User: The target is cingulin from Streptococcus, possibly a single domain: MEKLDDLQRALRKKQLELEQLEDDYYNHSNSISEQFCELDSRRSELEALLQETYEATNYSLRQDDVINEESFHLMNQIIESFQIELDTEYDNERRNLLDLEEERKQTYVKERYAIEQTLEEIQKEKRQL

The starting minibinder is: MSIREFFSALFRYEFYEYGSPEGLEEFIEEYFTEETYDEFIEDGKENGDEEVAKVLWRALKERLEER

The two are predicted to dock like this:
């Protein structure tokens, strides 16, 4: 009787731990998803900034008597290098988020397996009574 | 700070430090100074066109301030 009560309490405790693990993983997954959305939004805003800056610079250069073909070539090279740098920084941060997501998934799988093994052990002990 | 270094600082700010409206204002105040303008223009002279650098600076500043 006392042994069975102990096993039943241990079972309920591990079941609650499993539920908490699932809730924590769900919440973390949503948080990471939001960070991906935020990253994409920031990229889009910076790309719009670059395009608007290019258009404004291009218009102003066409108003200037001293501007020649070399000036437009230089402007295009500068804007292109900014786009490359933007892509690089975006890729770095996206990789960081993907690594975080994979780390959380691996931790979750490992912890879930450990809890499930403990639940199985408790059930086995209960059957032996 | 060269033109390229200036944009690198802006991109790192937006991607790594979480630009907020208040943070963007602080970036503008810190990085759109007379000293950075002079360095930006000198870089433009060294790369072949001072006027391109001036126009680019103005256009960038105006676009950032409108955000």
């Amino acid at each position: 009787m006392e042994k069975l009560d102990d096993l039943q309490r241990a079972l309920r405790k591990k079941q609650l731990e499993l539920e908490q693990l699932e809730d924590d993983y769900y919440n973390h997954s949503n948080s990471i998803s939001e960070q991906f959305c935020e990253l994409d939004s920031r990229r889009s805003e910076l790309e719009a900034l670059l395009q608007e800056t290019y258009e404004a610079t291009n218009y102003s250069l066409r108003q200037d008597d001293v501007i020649n073909e070399e000036s437009f070539h230089l402007m295009n090279q500068i804007i292109e290098s900014f786009q490359i740098e933007l892509d690089t920084e975006y890729d770095n941060e996206r990789r960081n988020l993907l690594d975080l997501e994979e780390e959380r998934k691996q931790t979750y799988v490992k912890e879930r397996y450990a809890i499930e093994q403990t639940l199985e052990e408790i059930q086995k002990e209960k059957r032996q009574l | 700070m060269s033109i390229r270094e200036f944009f690198s600082a802006l991109f790192r700010y937006e991607f790594y430090e979480y630009g907020s409206p208040e943070g963007l204002e602080e970036f503008i105040e810190e990085y759109f100074t007379e000293e950075t303008y002079d360095e930006f223009i000198e870089d433009g002279k060294e790369n072949g066109d001072e006027e391109v650098a001036k126009v680019l600076w103005r256009a960038l500043k105006e676009r950032l301030e409108e955000r």

Reply: Every structure and effect on binding described here comes from computation, not experiment.

User: What do Phe7Tyr, Leu10Phe and Glu51Met do to the binder?

Reply: They make it a much poorer predicted binder. In the parent sequence, Phe7 rests against target Leu50 and Phe82, Leu10 grazes target Leu49, and Glu51 lies by target Asp64 and Ile67. Tyrosine's hydroxyl may suit that nonpolar patch badly, but the variant has no reliable pose to check.

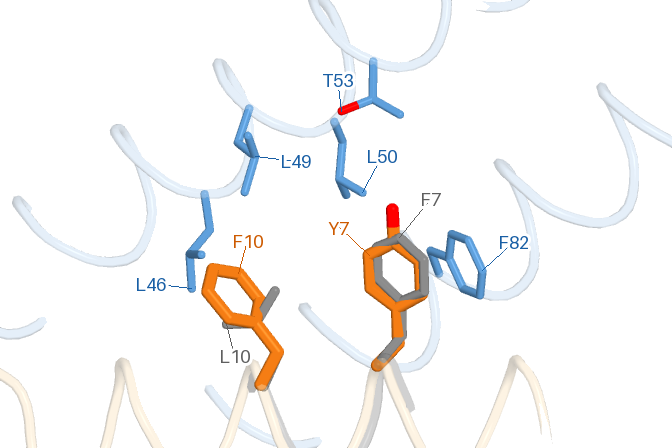
Phe7Tyr and Leu10Phe (old side chains gray, new orange) beside target Leu49, Leu50 and Phe82 (blue). Throughout, dashed lines are the polar contacts of just the one model drawn; the text follows the consensus of the predictions, so the two can differ.

User: What about Phe7Tyr with Arg12Glu and Leu60Phe?

Reply: The calculation disfavors this variant and leaves its placement uncertain. Arg12 forms a salt bridge with target Glu89, which glutamate would probably repel. Leu60 touches target Leu49, where a ring needs more room. Any of the three changes could be responsible.

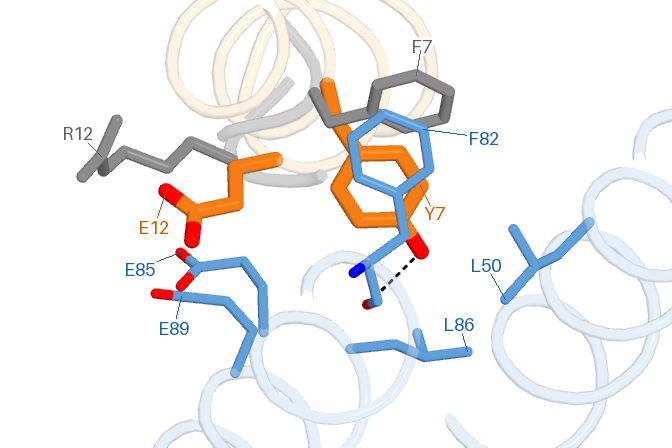
Phe7Tyr and Arg12Glu near target Leu50, Phe82 and Glu89.

User: And Ile3Met with Glu22Asp?

Reply: The modelled interaction gets stronger, and this becomes the parent sequence. Met3 keeps isoleucine's contacts with target Ile78 and Phe82, perhaps fitting them more flexibly. Binder loop position 22 makes no lasting contact either way, while Arg4 gains a salt bridge to target Glu85.

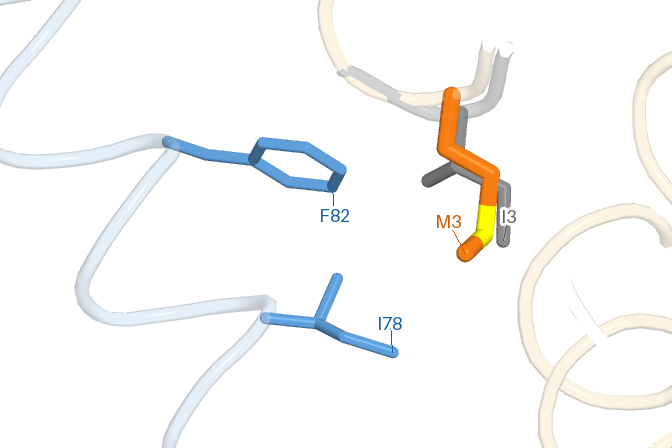
Ile3Met beside target Ile78 and Phe82.

User: How do Phe15Ala and Asp49Asn fare?

Reply: They are expected to hurt, and no dependable pose emerges. Phe15 spans a broad target patch including Leu39, Leu46, Leu86 and Tyr90, which alanine probably cannot cover. Asp49 hydrogen-bonds to target Ser71; asparagine could too, but without the charge.

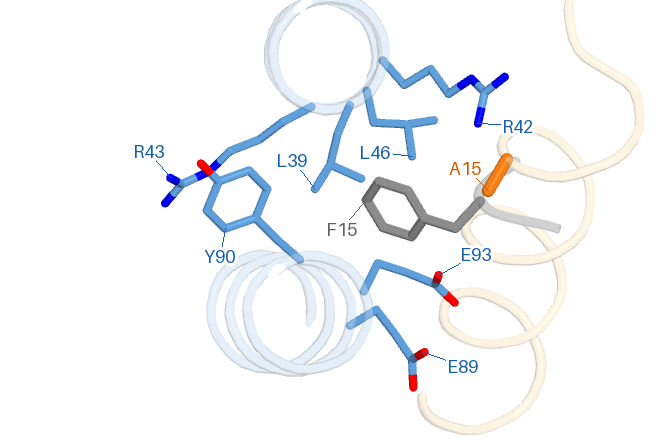
Phe15Ala among target Leu39, Leu46 and Tyr90.

User: What about Leu64Phe and Arg67Leu?

Reply: The calculation strongly disfavors them. In the parent sequence, Leu64 meets target Leu49 and the terminal Arg67 pairs with target Glu45. Leucine cannot keep that salt bridge, and phenylalanine may crowd the interface, though the new contacts are unresolved.

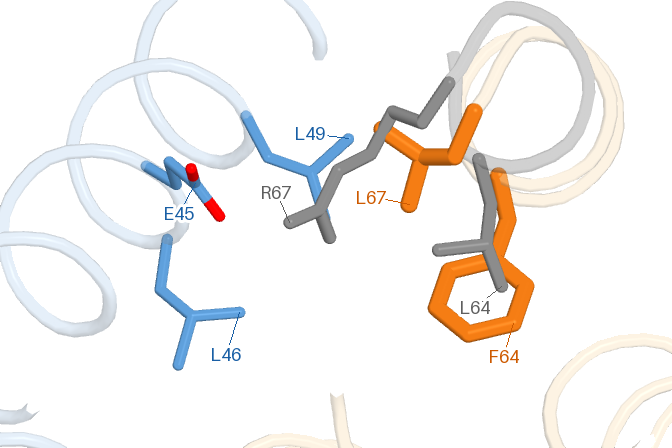
Arg67Leu and Leu64Phe near target Glu45, Leu46 and Leu49.

User: And Glu51Gln with Leu56Ala?

Reply: The modelled interaction gets much weaker, with no settled pose. Glutamine should ease repulsion between Glu51 and target Asp64, but alanine probably cannot reach target Ile78 and Phe82 as Leu56 does. Lost hydrophobic packing may outweigh any relief.

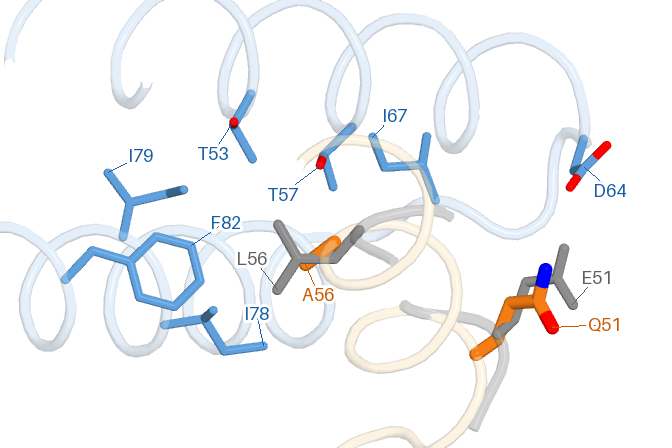
Leu56Ala and Glu51Gln with target Asp64, Ile78 and Phe82.

User: What happens with Tyr16Lys and Leu56Asn?

Reply: This is a far poorer predicted binder and cannot be placed reliably. Lysine replaces a ring lying against target Glu93, while asparagine brings an amide toward target Ile78 and Phe82. Burying a polar group without hydrogen-bond partners is a plausible cost.

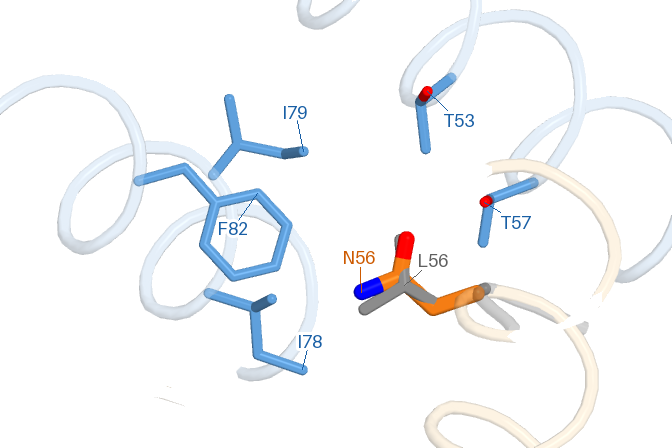
Leu56Asn near target Ile78, Ile79 and Phe82.

User: How about Val52Trp and Ala59Leu?

Reply: They are expected to hurt badly. Val52 nestles among target Leu61, Ser71, Leu74 and Met75, and Ala59 skims target Thr53, Ala56 and Thr57. Larger side chains may hold the helices apart, although no trustworthy pose confirms this.

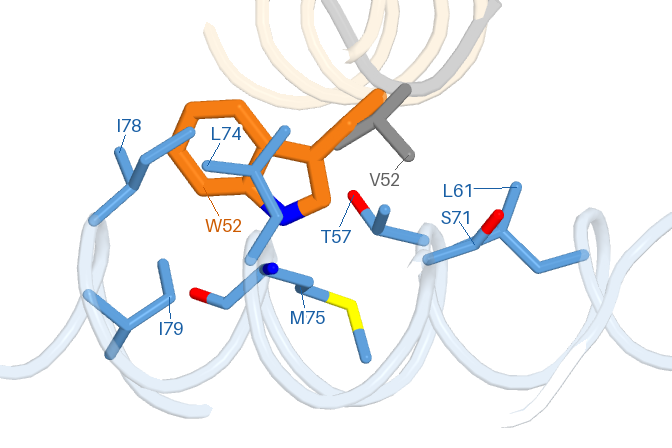
Val52Trp, overlaid on the parent's pose, among target Leu61, Leu74 and Met75.

User: And Ser8Arg with Ser20Leu?

Reply: This is a better predicted binder, and both changes carry forward. Ser8 hardly reaches target Glu85, whereas the longer, positive arginine forms a salt bridge with it. Binder position 20 makes no steady contact before or after. Hydrogen bonds also appear from Glu14 to target Arg42 and from Tyr16 to target Glu89, while Val52 loses target Leu74.

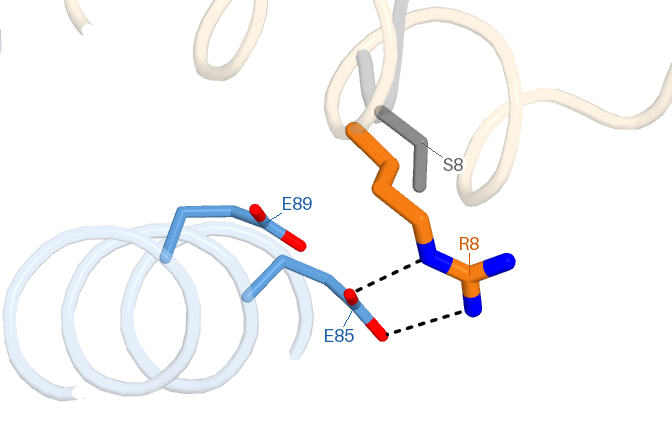
Ser8Arg beside target Glu85 and Glu89.

User: What do Phe11Val, Phe15Glu and Glu51His do?

Reply: They greatly weaken the modelled interaction, leaving the pose uncertain. Both rings lie against target Leu46, Leu86 and Glu89, so the variant gives up nonpolar surface and may put like charges together. Histidine's effect near target Asp64 cannot be separated out.

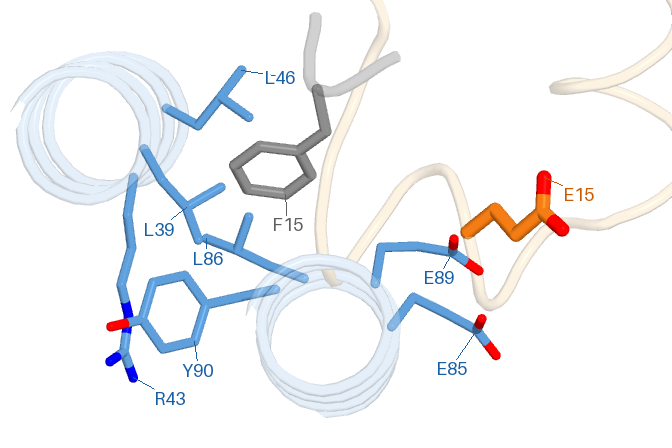
Phe15Glu, overlaid on the parent's pose, near target Leu46, Leu86 and Glu89.

User: What about Arg8Gln, Leu10Phe and Glu14Arg?

Reply: The variant is disfavored by the calculation. Phe10 gains packing against target Leu46 and Leu49, and Arg14 trades a backbone hydrogen bond with target Arg42 for a salt bridge to target Glu45. However, Gln8 loses the bridge to target Glu85, and Phe7 leaves target Leu50. The losses apparently outweigh the gains.

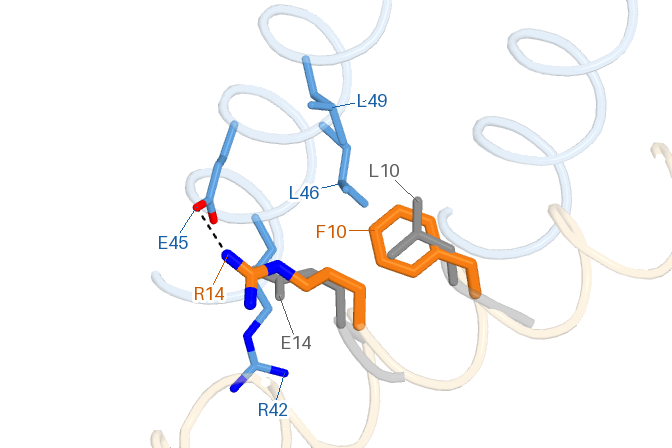
Glu14Arg and Leu10Phe with target Arg42, Glu45, Leu46 and Leu49.

User: And Met3Ile with Leu56Phe?

Reply: Predicted binding is about the same, so the parent sequence stays. Phe56 exchanges target Phe82 for Leu50, Thr53, Met75 and Ile78. Meanwhile, Ile3 only brushes target Ile78, and Phe7 and Phe11 lose target Leu50. Packing seems merely redistributed.

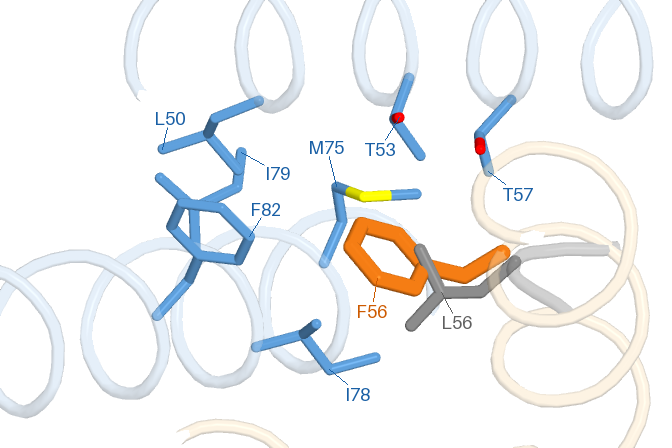
Leu56Phe among target Leu50, Thr53, Met75 and Ile78.

User: How do Glu14Arg and Glu51Tyr fare?

Reply: They give a much poorer predicted binder with no clear pose. Glu14 lies against target Arg42, which arginine might repel, though it pairs with target Glu45 in the earlier variant. Tyrosine adds bulk beside target Asp64 and Ile67. The contacts do not settle the cause.

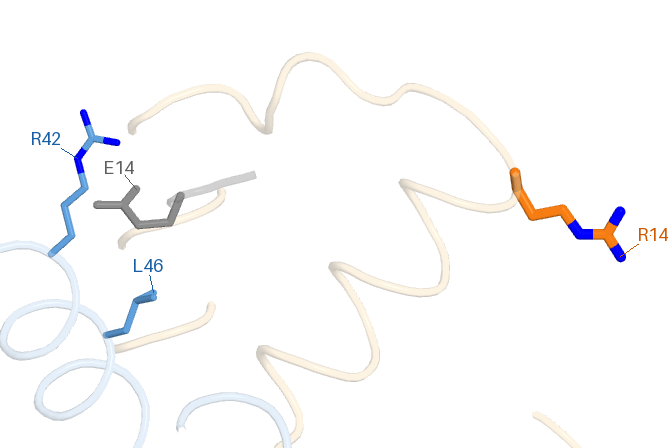
Glu14Arg, overlaid on the parent's pose, beside target Arg42 and Leu46.

User: What about Asp49Ala and Val52Thr?

Reply: Both together are heavily disfavored by the calculation, and the new geometry is unclear. Alanine removes the carboxylate near target Ser71, Asp49's hydrogen-bond partner. Threonine keeps valine's shape, but its hydroxyl may sit poorly against target Leu61 and Met75.

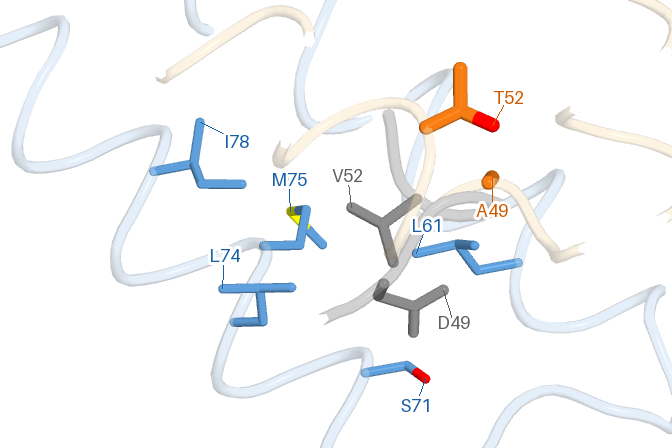
Asp49Ala and Val52Thr near target Leu61, Ser71 and Met75.

User: And Arg4Gln, Val55Gln and Arg63Ile?

Reply: The modelled interaction is essentially unchanged, and none is kept. Gln4 swaps a salt bridge to target Glu85 for a hydrogen bond, and Gln55 shifts from target Thr57 to Ser60. Ile63 retains target Glu52 and adds Leu49 and Thr53, possibly offsetting the lost charge pair.

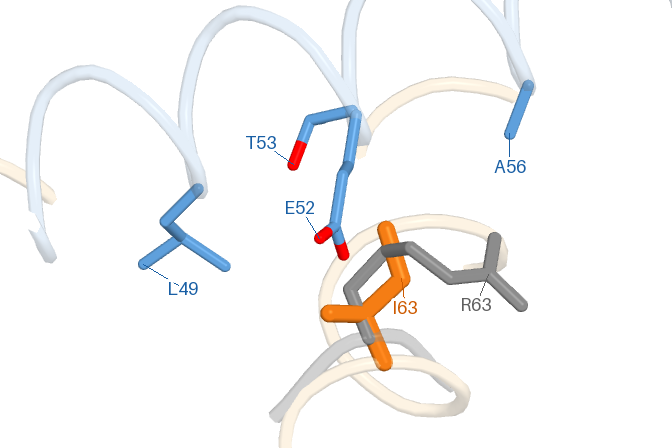
Arg63Ile beside target Leu49, Glu52 and Thr53.

User: What happens with Phe11Ala, Glu17Ser and Gly19Asn?

Reply: This is a far better predicted binder and becomes the parent sequence. Phe11 contacts target Leu46, Leu50, Phe82, Glu85, Leu86 and Glu89; alanine keeps only Glu89. Neither new loop residue steadily touches the target. Elsewhere, Arg8, Leu56 and Leu60 gain packing against target Glu85, Ile78 and Thr53, respectively. Removing the ring may let the helices settle better, but no change is isolated, and the variant containing Phe11Val shows that a smaller residue is no guarantee.

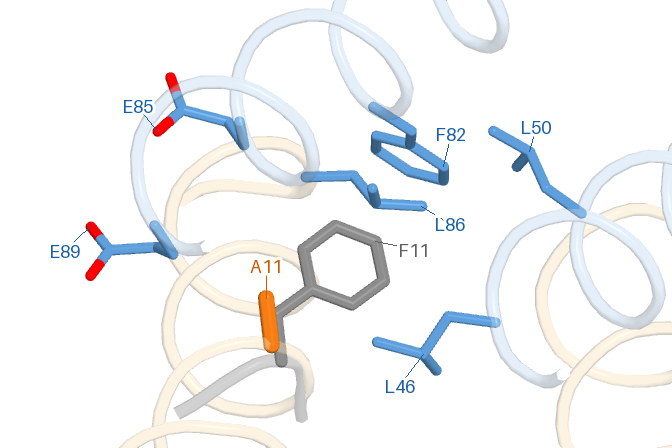
Phe11Ala among target Leu46, Leu50, Phe82 and Glu89.

User: Which design is best overall?

Reply: That variant, a far better predicted binder than the start, carries Ile3Met, Ser8Arg, Phe11Ala, Glu17Ser, Gly19Asn, Ser20Leu and Glu22Asp: MSMREFFRALARYEFYSYNLPDGLEEFIEEYFTEETYDEFIEDGKENGDEEVAKVLWRALKERLEER

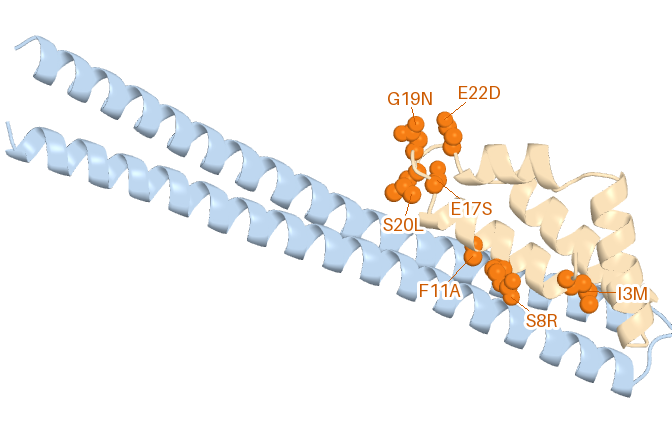
The final complex, with the target pale blue, the binder pale orange and changed side chains as orange spheres.

User: What does this target want from a binder?

Reply: The predictions favor hydrophobic packing bordered by charge pairs. On the binder's first helix, that means arginines at 4, 8 and 12 facing target Glu85 and Glu89, nonpolar Met3 and Phe7 against target Phe82, and an aromatic ring at 15, with alanine sufficient at 11. On its fourth helix, they favor compact Val52 by target Leu61 and Met75, and leucine or phenylalanine at 56. Nearby, Asp49 holds target Ser71.

Judging from combined changes, the predictions argue against tyrosine at binder position 7, acids at 12 or 15, bulky or polar residues at 52, and small or polar ones at 56. Every variant replacing Glu51 is also strongly disfavored, so its apparent repulsion with target Asp64 is not enough reason to remove it.